# Shaping a nanobody against Immunity protein 53

The target is Immunity protein 53, from Mycobacteriales.

Target sequence: MSDDTEVLSTDARLRGHVFYVDGDWFFDVDWVRPDGTRDTDINSYEYGLIDPGPDPRLSGMRIVERIISEFDEKYRDLPYGSPRP

Starting nanobody: QVQLQESGGGLVQPGGSLRLSCAASGRTYSKPLMSWFRQAPGKEREFVAVAYGGTDRTFYADSVQGRFTVSRDDAKNTVYLQMNSLKPEDTAVYYCAILVEEAPGKYYRYWGQGTQVTVSS

Modelled complex:
Amino acid sequence: MSDDTEVLSTDARLRGHVFYVDGDWFFDVDWVRPDGTRDTDINSYEYGLIDPGPDPRLSGMRIVERIISEFDEKYRDLPYGSPRP
Amino acid sequence: QVQLQESGGGLVQPGGSLRLSCAASGRTYSKPLMSWFRQAPGKEREFVAVAYGGTDRTFYADSVQGRFTVSRDDAKNTVYLQMNSLKPEDTAVYYCAILVEEAPGKYYRYWGQGTQVTVSS
Repeated sequence: MSDDTEVLSTDARLRGHVFYVDGDWFFDVDWVRPDGTRDTDINSYEYGLIDPGPDPRLSGMRIVERIISEFDEKYRDLPYGSPRP
Repeated sequence: QVQLQESGGGLVQPGGSLRLSCAASGRTYSKPLMSWFRQAPGKEREFVAVAYGGTDRTFYADSVQGRFTVSRDDAKNTVYLQMNSLKPEDTAVYYCAILVEEAPGKYYRYWGQGTQVTVSS
């Protein structure tokens, strides 16, 4: 289930996922509005292209997990909409 | 609904430089991912470089690392590719691409028409 592989920050303000477009895999860590929807009107906390490899979906999920874990540990006091330091 | 227009291609001698530009027009997006690809005759289109919106992050294919620099001007919705130390193997049609989220969970990639770069003596 591609939509069941979301990663949320502890405060639920960030949501990470991976996706596939035109032959490439990408990850996106979005800010989440109070109503629980991804905020597409502002820049992501982080996003990017995933390098090719044997399992790019898994690689992308590990990247997302690392970013979210770092946020929870170091950056949970950042203002809503901040870019990743 | 976004349109991409590349410019700056041409003929250059080995060791020379070129700067490509790609202007995006139409709808504006908050987190566009702008990238360069290239396709040489008889080869598959390959990734060259990417510039992320809202950050200074960039990423390059190994074959161009250290020679090419991607940058962007968010006010002009324009991405640039500065190509230095050009080699004959850099000869290709260079394409600009933009990845956008049109609606939540709906990601699309749009392509420019391409601009020819020829490196030959």

All structures and outcomes here are computed rather than measured, so every statement about binding is a prediction.

## CDR1 and the backbone of CDR2

The first candidate changes leucine 33 to valine in CDR1. Its predicted affinity falls relative to the parent, meaning the best design so far, here the starting nanobody. Leu33 rests against the target's Phe26, Tyr47 and Gly48. Valine is also hydrophobic but one carbon shorter, so it may not reach this surface, although the variant yields no reliable pose to check.

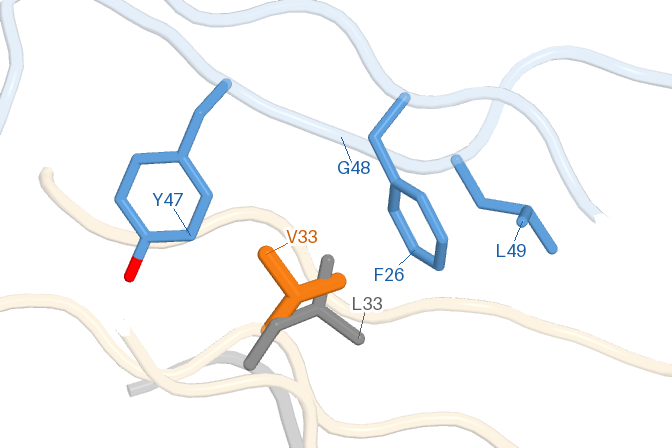
Leucine 33 to valine near target Phe26, Tyr47, Gly48 and Leu49, with the old side chain gray, the new one orange and target residues blue. Here and below, any dashes link polar atoms that lie close in one sampled model; the text follows the consensus of the predictions, so the two can differ.

Pairing proline 32 to methionine in CDR1 with tyrosine 108 to serine in CDR3 gives a variant predicted to bind better. Position 32 keeps its backbone hydrogen bond to target Tyr47, while position 108 gives up a marginal contact with target Val21. Elsewhere, binder Leu33 and Phe37 gain packing against target Leu49, and Phe37 also meets target Asp24. The nanobody may be settling more snugly, but neither substitution can be credited alone. Both carry forward.

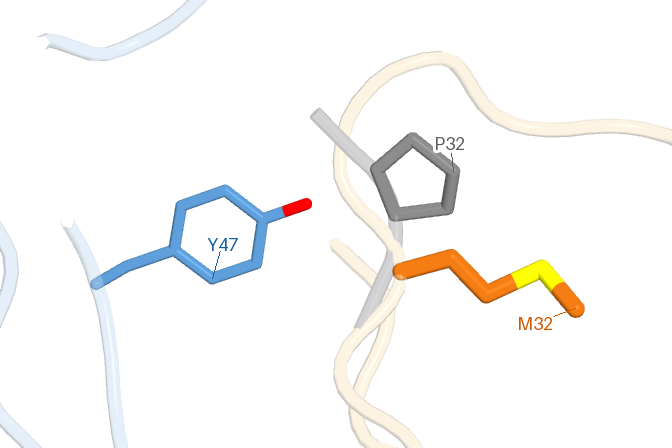
Proline 32 to methionine, beside target Tyr47.

According to the structural model, glycine 53 to tryptophan in CDR2 greatly decreases binding. Gly53 makes a backbone-to-backbone hydrogen bond with target Tyr47, which lies in a strand. Such a close approach probably leaves little room for a side chain, and the tryptophan variant cannot be placed with confidence.

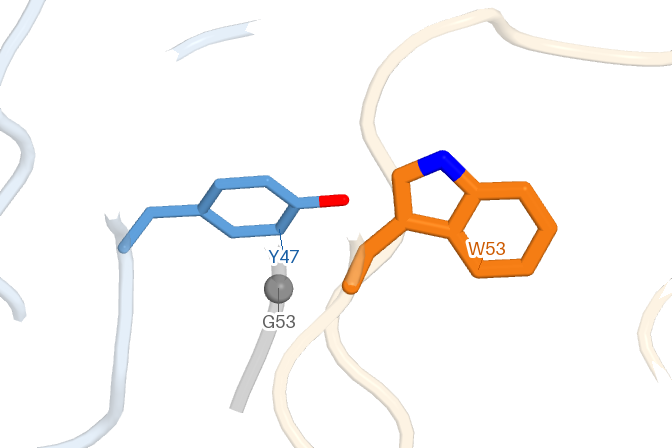
Glycine 53 to tryptophan near target Tyr47, with the variant overlaid on the parent's pose.

## Around target Asp24 and Glu46

With proline 104 to threonine and arginine 109 to valine, both in CDR3, the nanobody is expected to bind far less tightly than the parent. Arg109 lies against target Val21, Asp22, Asp24 and Phe26, hydrogen bonds to the Asp22 backbone and forms a salt bridge with Asp24. Valine, short and uncharged, keeps only the packing against Val21 and Asp22. Thr104 also loses proline's contact with target Thr40, so the cost may be shared.

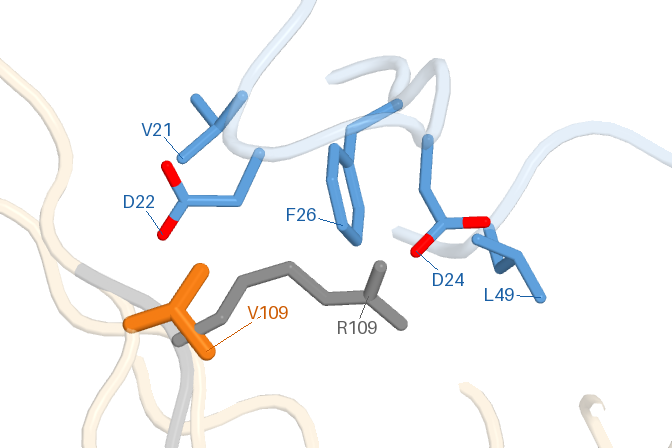
Arginine 109 to valine, with target Val21, Asp22, Asp24 and Phe26.

Predicted affinity rises when CDR2 takes the substitution threonine 55 to serine. Threonine touches target Glu46 and Arg84, whereas serine stays against Glu46 and adds a hydrogen bond to it. Removing the methyl group plausibly lets the hydroxyl turn toward the carboxylate. This candidate becomes the parent.

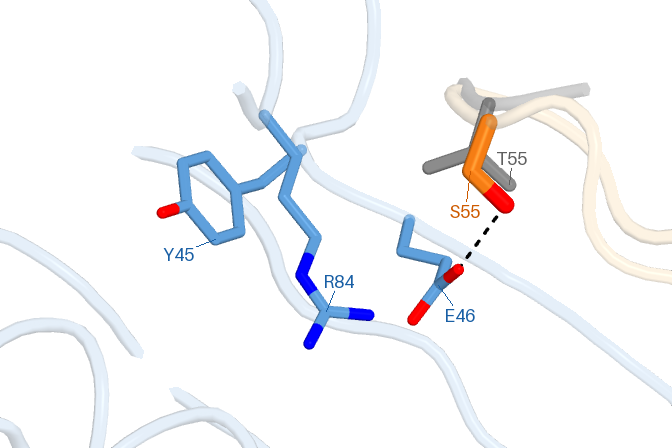
Threonine 55 to serine, with target Tyr45, Glu46 and Arg84.

The next candidate combines serine 55 to tyrosine with phenylalanine 59 to isoleucine, both in CDR2, and is predicted to bind much worse. Tyrosine lies against target Glu46 and Arg84 without serine's hydrogen bond, and isoleucine only grazes target Asp51, where phenylalanine packs. The backbone bond from binder Gly53 to target Tyr47 also disappears, suggesting that the loop is displaced.

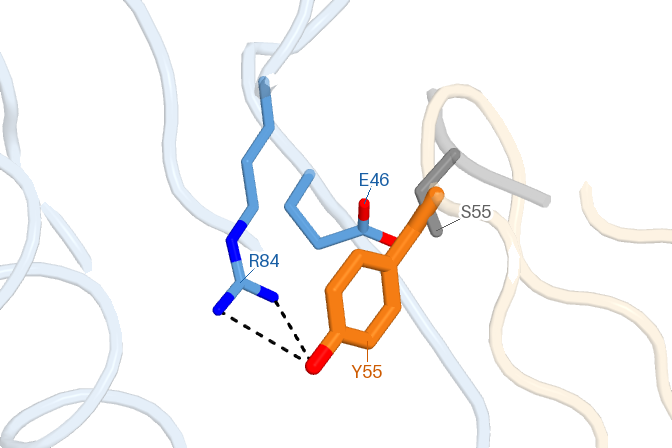
Serine 55 to tyrosine, beside target Glu46 and Arg84.

## The surface around target Phe26

In the model, serine 35 to arginine in CDR1 together with leucine 99 to phenylalanine in CDR3 sharply decreases binding. Leu99 covers a hydrophobic patch formed by target Phe19, Val21 and Phe26, and phenylalanine misses Phe19. Ser35 hardly reaches target Leu49, while arginine packs against it and forms a salt bridge with target Asp24. However, binder Phe37 loses contact with those same residues, so the larger side chains may be crowding their neighbors.

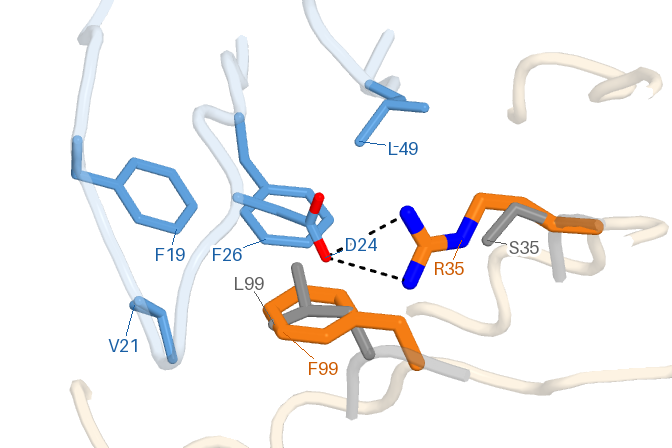
Leucine 99 to phenylalanine and serine 35 to arginine, with target Phe19, Val21, Asp24, Phe26 and Leu49.

A candidate carrying leucine 33 to arginine in CDR1 and glycine 54 to lysine in CDR2 is computed to bind far less tightly than the parent. Arg33 gains a salt bridge with target Asp28 but abandons Phe26, Gly48 and Leu49. Lys54 meets target Asn43 in place of glycine's faint contacts nearby, and binder Gly53 loses its backbone bond. The new charge pair apparently cannot repay these losses.

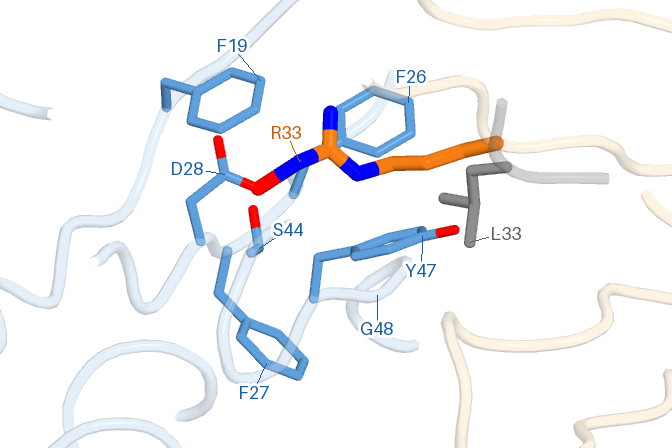
Leucine 33 to arginine, with target residues including Phe26, Asp28, Tyr47 and Gly48.

For leucine 99 to asparagine plus glutamate 101 to proline in CDR3, predicted affinity falls steeply. In the parent, Leu99 covers the hydrophobic patch and Glu101 forms a salt bridge with target Arg38. Polar asparagine seems ill suited to the first job, and proline cannot do the second. With no trustworthy pose for the variant, this remains an inference.

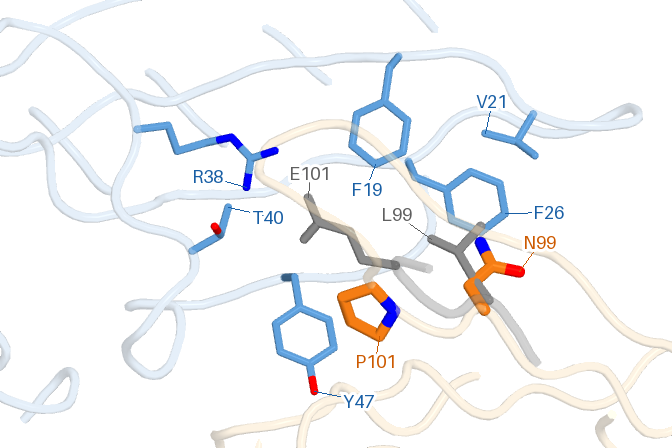
Leucine 99 to asparagine and glutamate 101 to proline, overlaid on the parent's pose near target Phe19, Val21, Phe26 and Arg38.

The variant with arginine 57 to histidine in CDR2 and arginine 109 to tryptophan in CDR3 is expected to bind much worse. Histidine replaces a salt bridge to target Glu46 with a hydrogen bond. Of Arg109's target partners, tryptophan retains only Phe26, and binder Phe37 and Leu99 lose packing too. Taking positive charges away from the target's acidic Glu46 and Asp24 is a likely part of the cost.

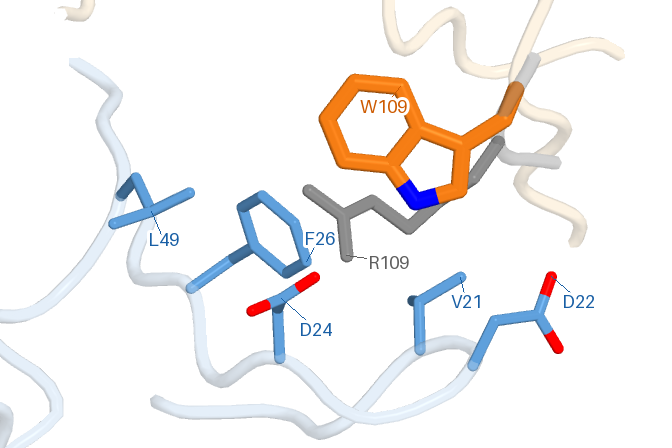
Arginine 109 to tryptophan, with target Val21, Asp22, Asp24 and Phe26.

On its own, leucine 99 to tyrosine greatly decreases modeled binding. Tyrosine keeps target Phe26 and hydrogen bonds to Asp24, but loses Phe19 and Val21. Binder Arg109 also comes away from Val21. Covering the hydrophobic patch appears to be worth more than an added polar bond.

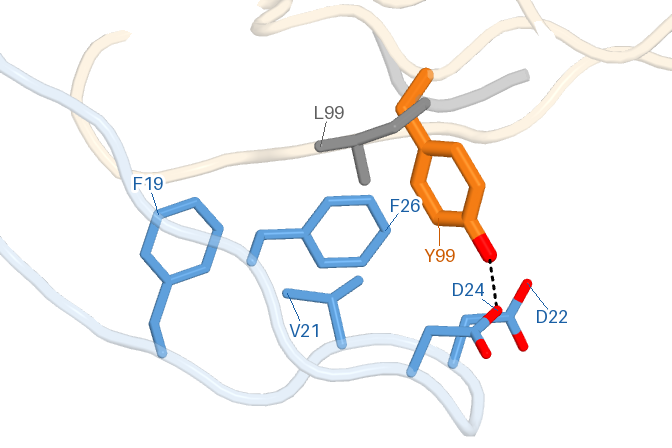
Leucine 99 to tyrosine, with target Phe19, Val21, Asp24 and Phe26.

## CDR2 along the Glu46 strand

With tyrosine 52 to serine and arginine 57 to lysine, the nanobody is predicted to bind less tightly than the parent. Serine trades the ring's packing against target Phe27, Glu46 and Gly48 for hydrogen bonds to Glu46 and the Tyr47 backbone. Lysine bonds to the backbone of target Pro85, but loses the Glu46 salt bridge while staying near the target's positive Arg84. Keeping a charge does not guarantee keeping its partner.

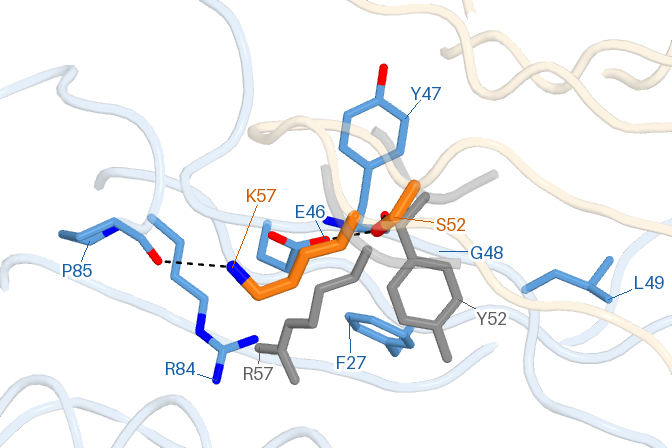
Tyrosine 52 to serine and arginine 57 to lysine, with target Phe27, Glu46, Tyr47, Arg84 and Pro85.

## Target Val21, Asp24 and Phe26

Computed affinity drops sharply for serine 35 to asparagine combined with arginine 109 to glutamate. No dependable pose emerges. Since Ser35 only brushes target Leu49, the likelier cause is the charge reversal, which would set a carboxylate beside target Asp22 and Asp24. A contribution from asparagine cannot be excluded.

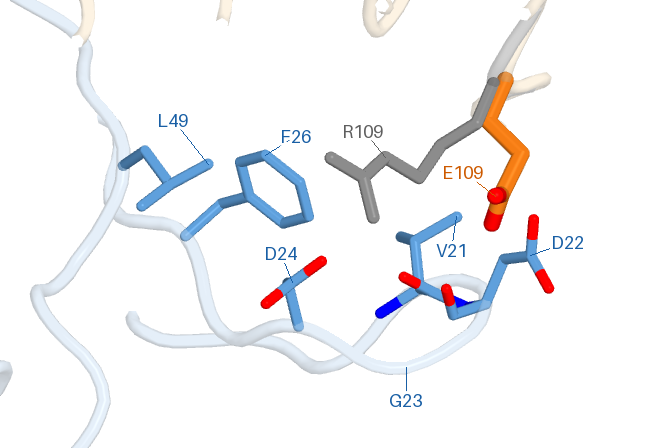
Arginine 109 to glutamate, overlaid on the parent's pose near target Val21, Asp22, Asp24 and Phe26.

The leucine 99 to histidine variant is predicted to bind much worse. Histidine holds only target Phe26, losing Phe19 and Val21, and binder Arg109 loses its packing against target Val21, Asp22 and Phe26. As with phenylalanine and tyrosine, a flat ring seems a poor replacement for leucine's branched, nonpolar shape.

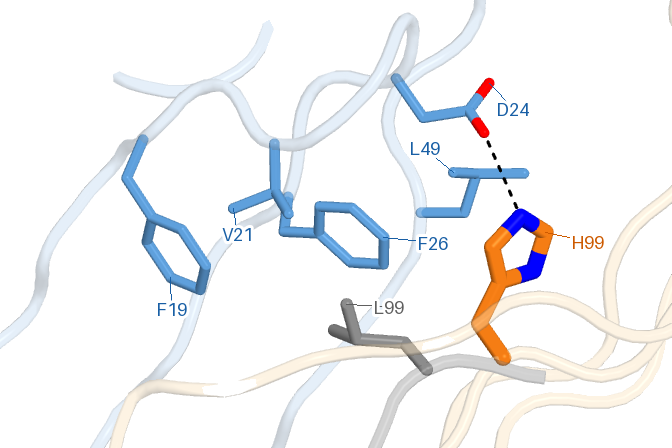
Leucine 99 to histidine, with target Phe19, Val21, Asp24 and Phe26.

## The rim of the interface

According to the model, serine 30 to leucine in CDR1 with aspartate 56 to glycine in CDR2 increases binding. Direct contacts explain little: position 30 goes from grazing target Tyr47 to grazing Thr40, and Gly56 brushes target Glu46 where aspartate has no stable contact. Binder Tyr52 and Ser55 gain packing against target Tyr47 and Arg84 respectively, while binder Phe59 leaves target Asp51. Removing a negative charge near Glu46 may help, though neither substitution is tested alone. Both join the parent.

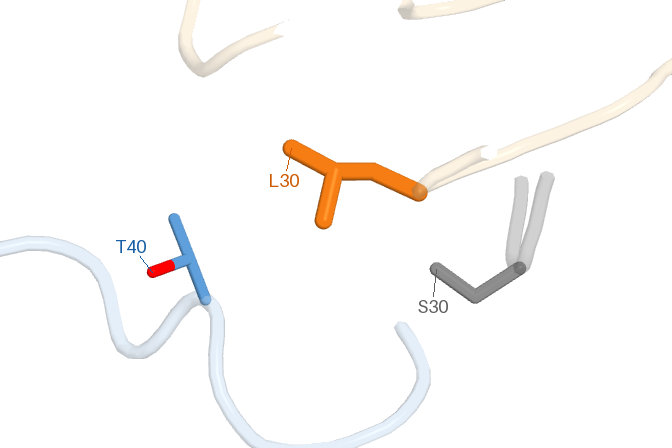
Serine 30 to leucine near target Thr40, with the old binder overlaid on the new pose.

## Around target Tyr47 and Gly48

Changing tyrosine 52 to isoleucine in CDR2 gives a candidate expected to bind less tightly than this new parent. Tyrosine spans target Phe27, Glu46, Tyr47 and Gly48, while isoleucine reaches only Glu46 and Gly48. The loss of both aromatic partners suggests that this position needs breadth as well as hydrophobicity.

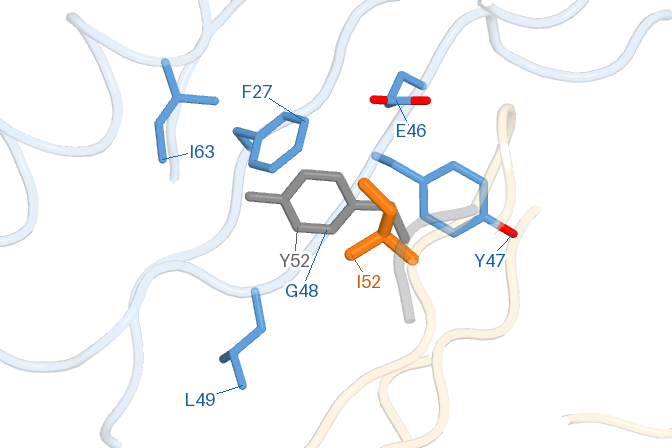
Tyrosine 52 to isoleucine, with target Phe27, Glu46, Tyr47 and Gly48.

For serine 35 to methionine with tyrosine 52 to glycine, predicted affinity falls a long way. Methionine reaches target Phe26 from a position with no stable contact in the parent, but glycine reduces tyrosine's broad packing to a faint touch on target Tyr47. Binder Lys31, Phe37 and Pro104 also lose packing. The missing ring probably contributes, and methionine may add its own disruption.

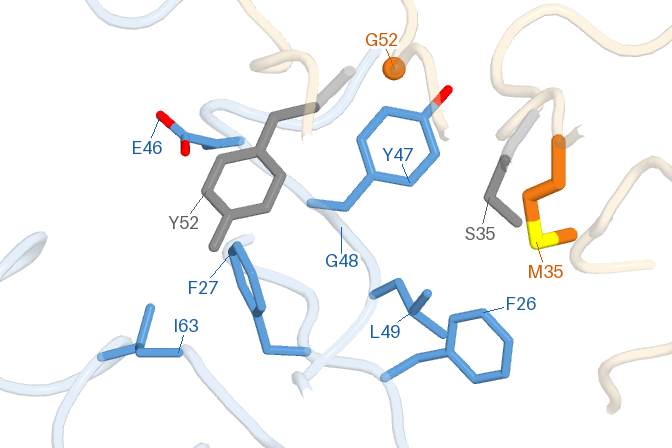
Tyrosine 52 to glycine and serine 35 to methionine, with target Phe26, Phe27, Glu46, Tyr47 and Gly48.

Leucine 33 to arginine together with glycine 53 to aspartate yields a variant modeled to bind far worse. Arg33 again pairs with target Asp28 at the expense of most of leucine's packing. Asp53 retains a backbone hydrogen bond to target Tyr47 and lies against it and Asn43. Yet the pose shifts, and binder Lys31 and Tyr52 lose packing, perhaps because the larger, charged side chains do not fit the original arrangement.

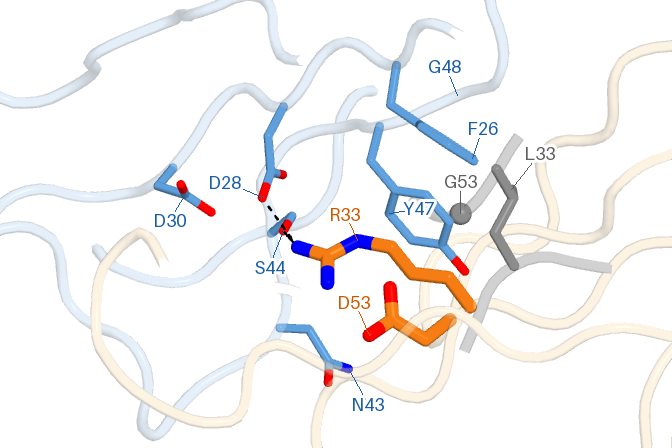
Leucine 33 to arginine and glycine 53 to aspartate, with target Phe26, Asp28, Asn43 and Tyr47.

## The interface as a whole

The best design carries serine 30 to leucine, proline 32 to methionine, threonine 55 to serine, aspartate 56 to glycine and tyrosine 108 to serine. It is predicted to bind far better than the starting nanobody, and its interface is modeled with confidence.

Final sequence: QVQLQESGGGLVQPGGSLRLSCAASGRTYLKMLMSWFRQAPGKEREFVAVAYGGSGRTFYADSVQGRFTVSRDDAKNTVYLQMNSLKPEDTAVYYCAILVEEAPGKYSRYWGQGTQVTVSS

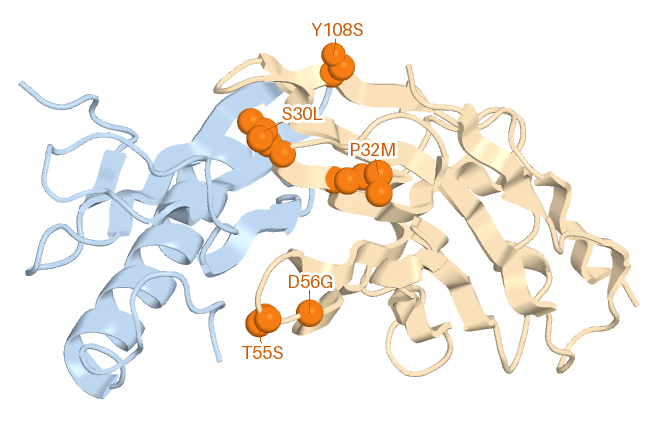
The final complex, with the target pale blue, the binder pale orange and side chains that differ from the start as orange spheres.

The predictions favor a binder that covers the target's strands with well-fitted nonpolar surfaces. That means leucine at 99 for target Phe19, Val21 and Phe26, leucine at 33 for target Phe26 and Tyr47 through Leu49, and a broad tyrosine ring at 52. Glycine at 53 appears to suit the close backbone pairing with target Tyr47. The binder's framework residues Phe37 and Phe47 add packing against target Leu49, though neither is varied here.

Around this core, the predictions favor arginine at 109 for target Asp24, and a small serine at 55 with arginine at 57 for target Glu46. Binder Glu101 pairs with target Arg38, and binder Lys31 with target Asp28 and Asp30. The evidence for positions 57, 101 and 109 comes from combined substitutions, and that for Lys31 from the modeled structure alone.

They disfavor rings or polar groups at 99, smaller side chains at 52, added bulk at 53, loss of the positive charge at 109, and shortening or charging position 33. A new salt bridge or hydrogen bond repeatedly fails to compensate when core packing is lost. The predicted gains come from substitutions at the edges that leave this core in place.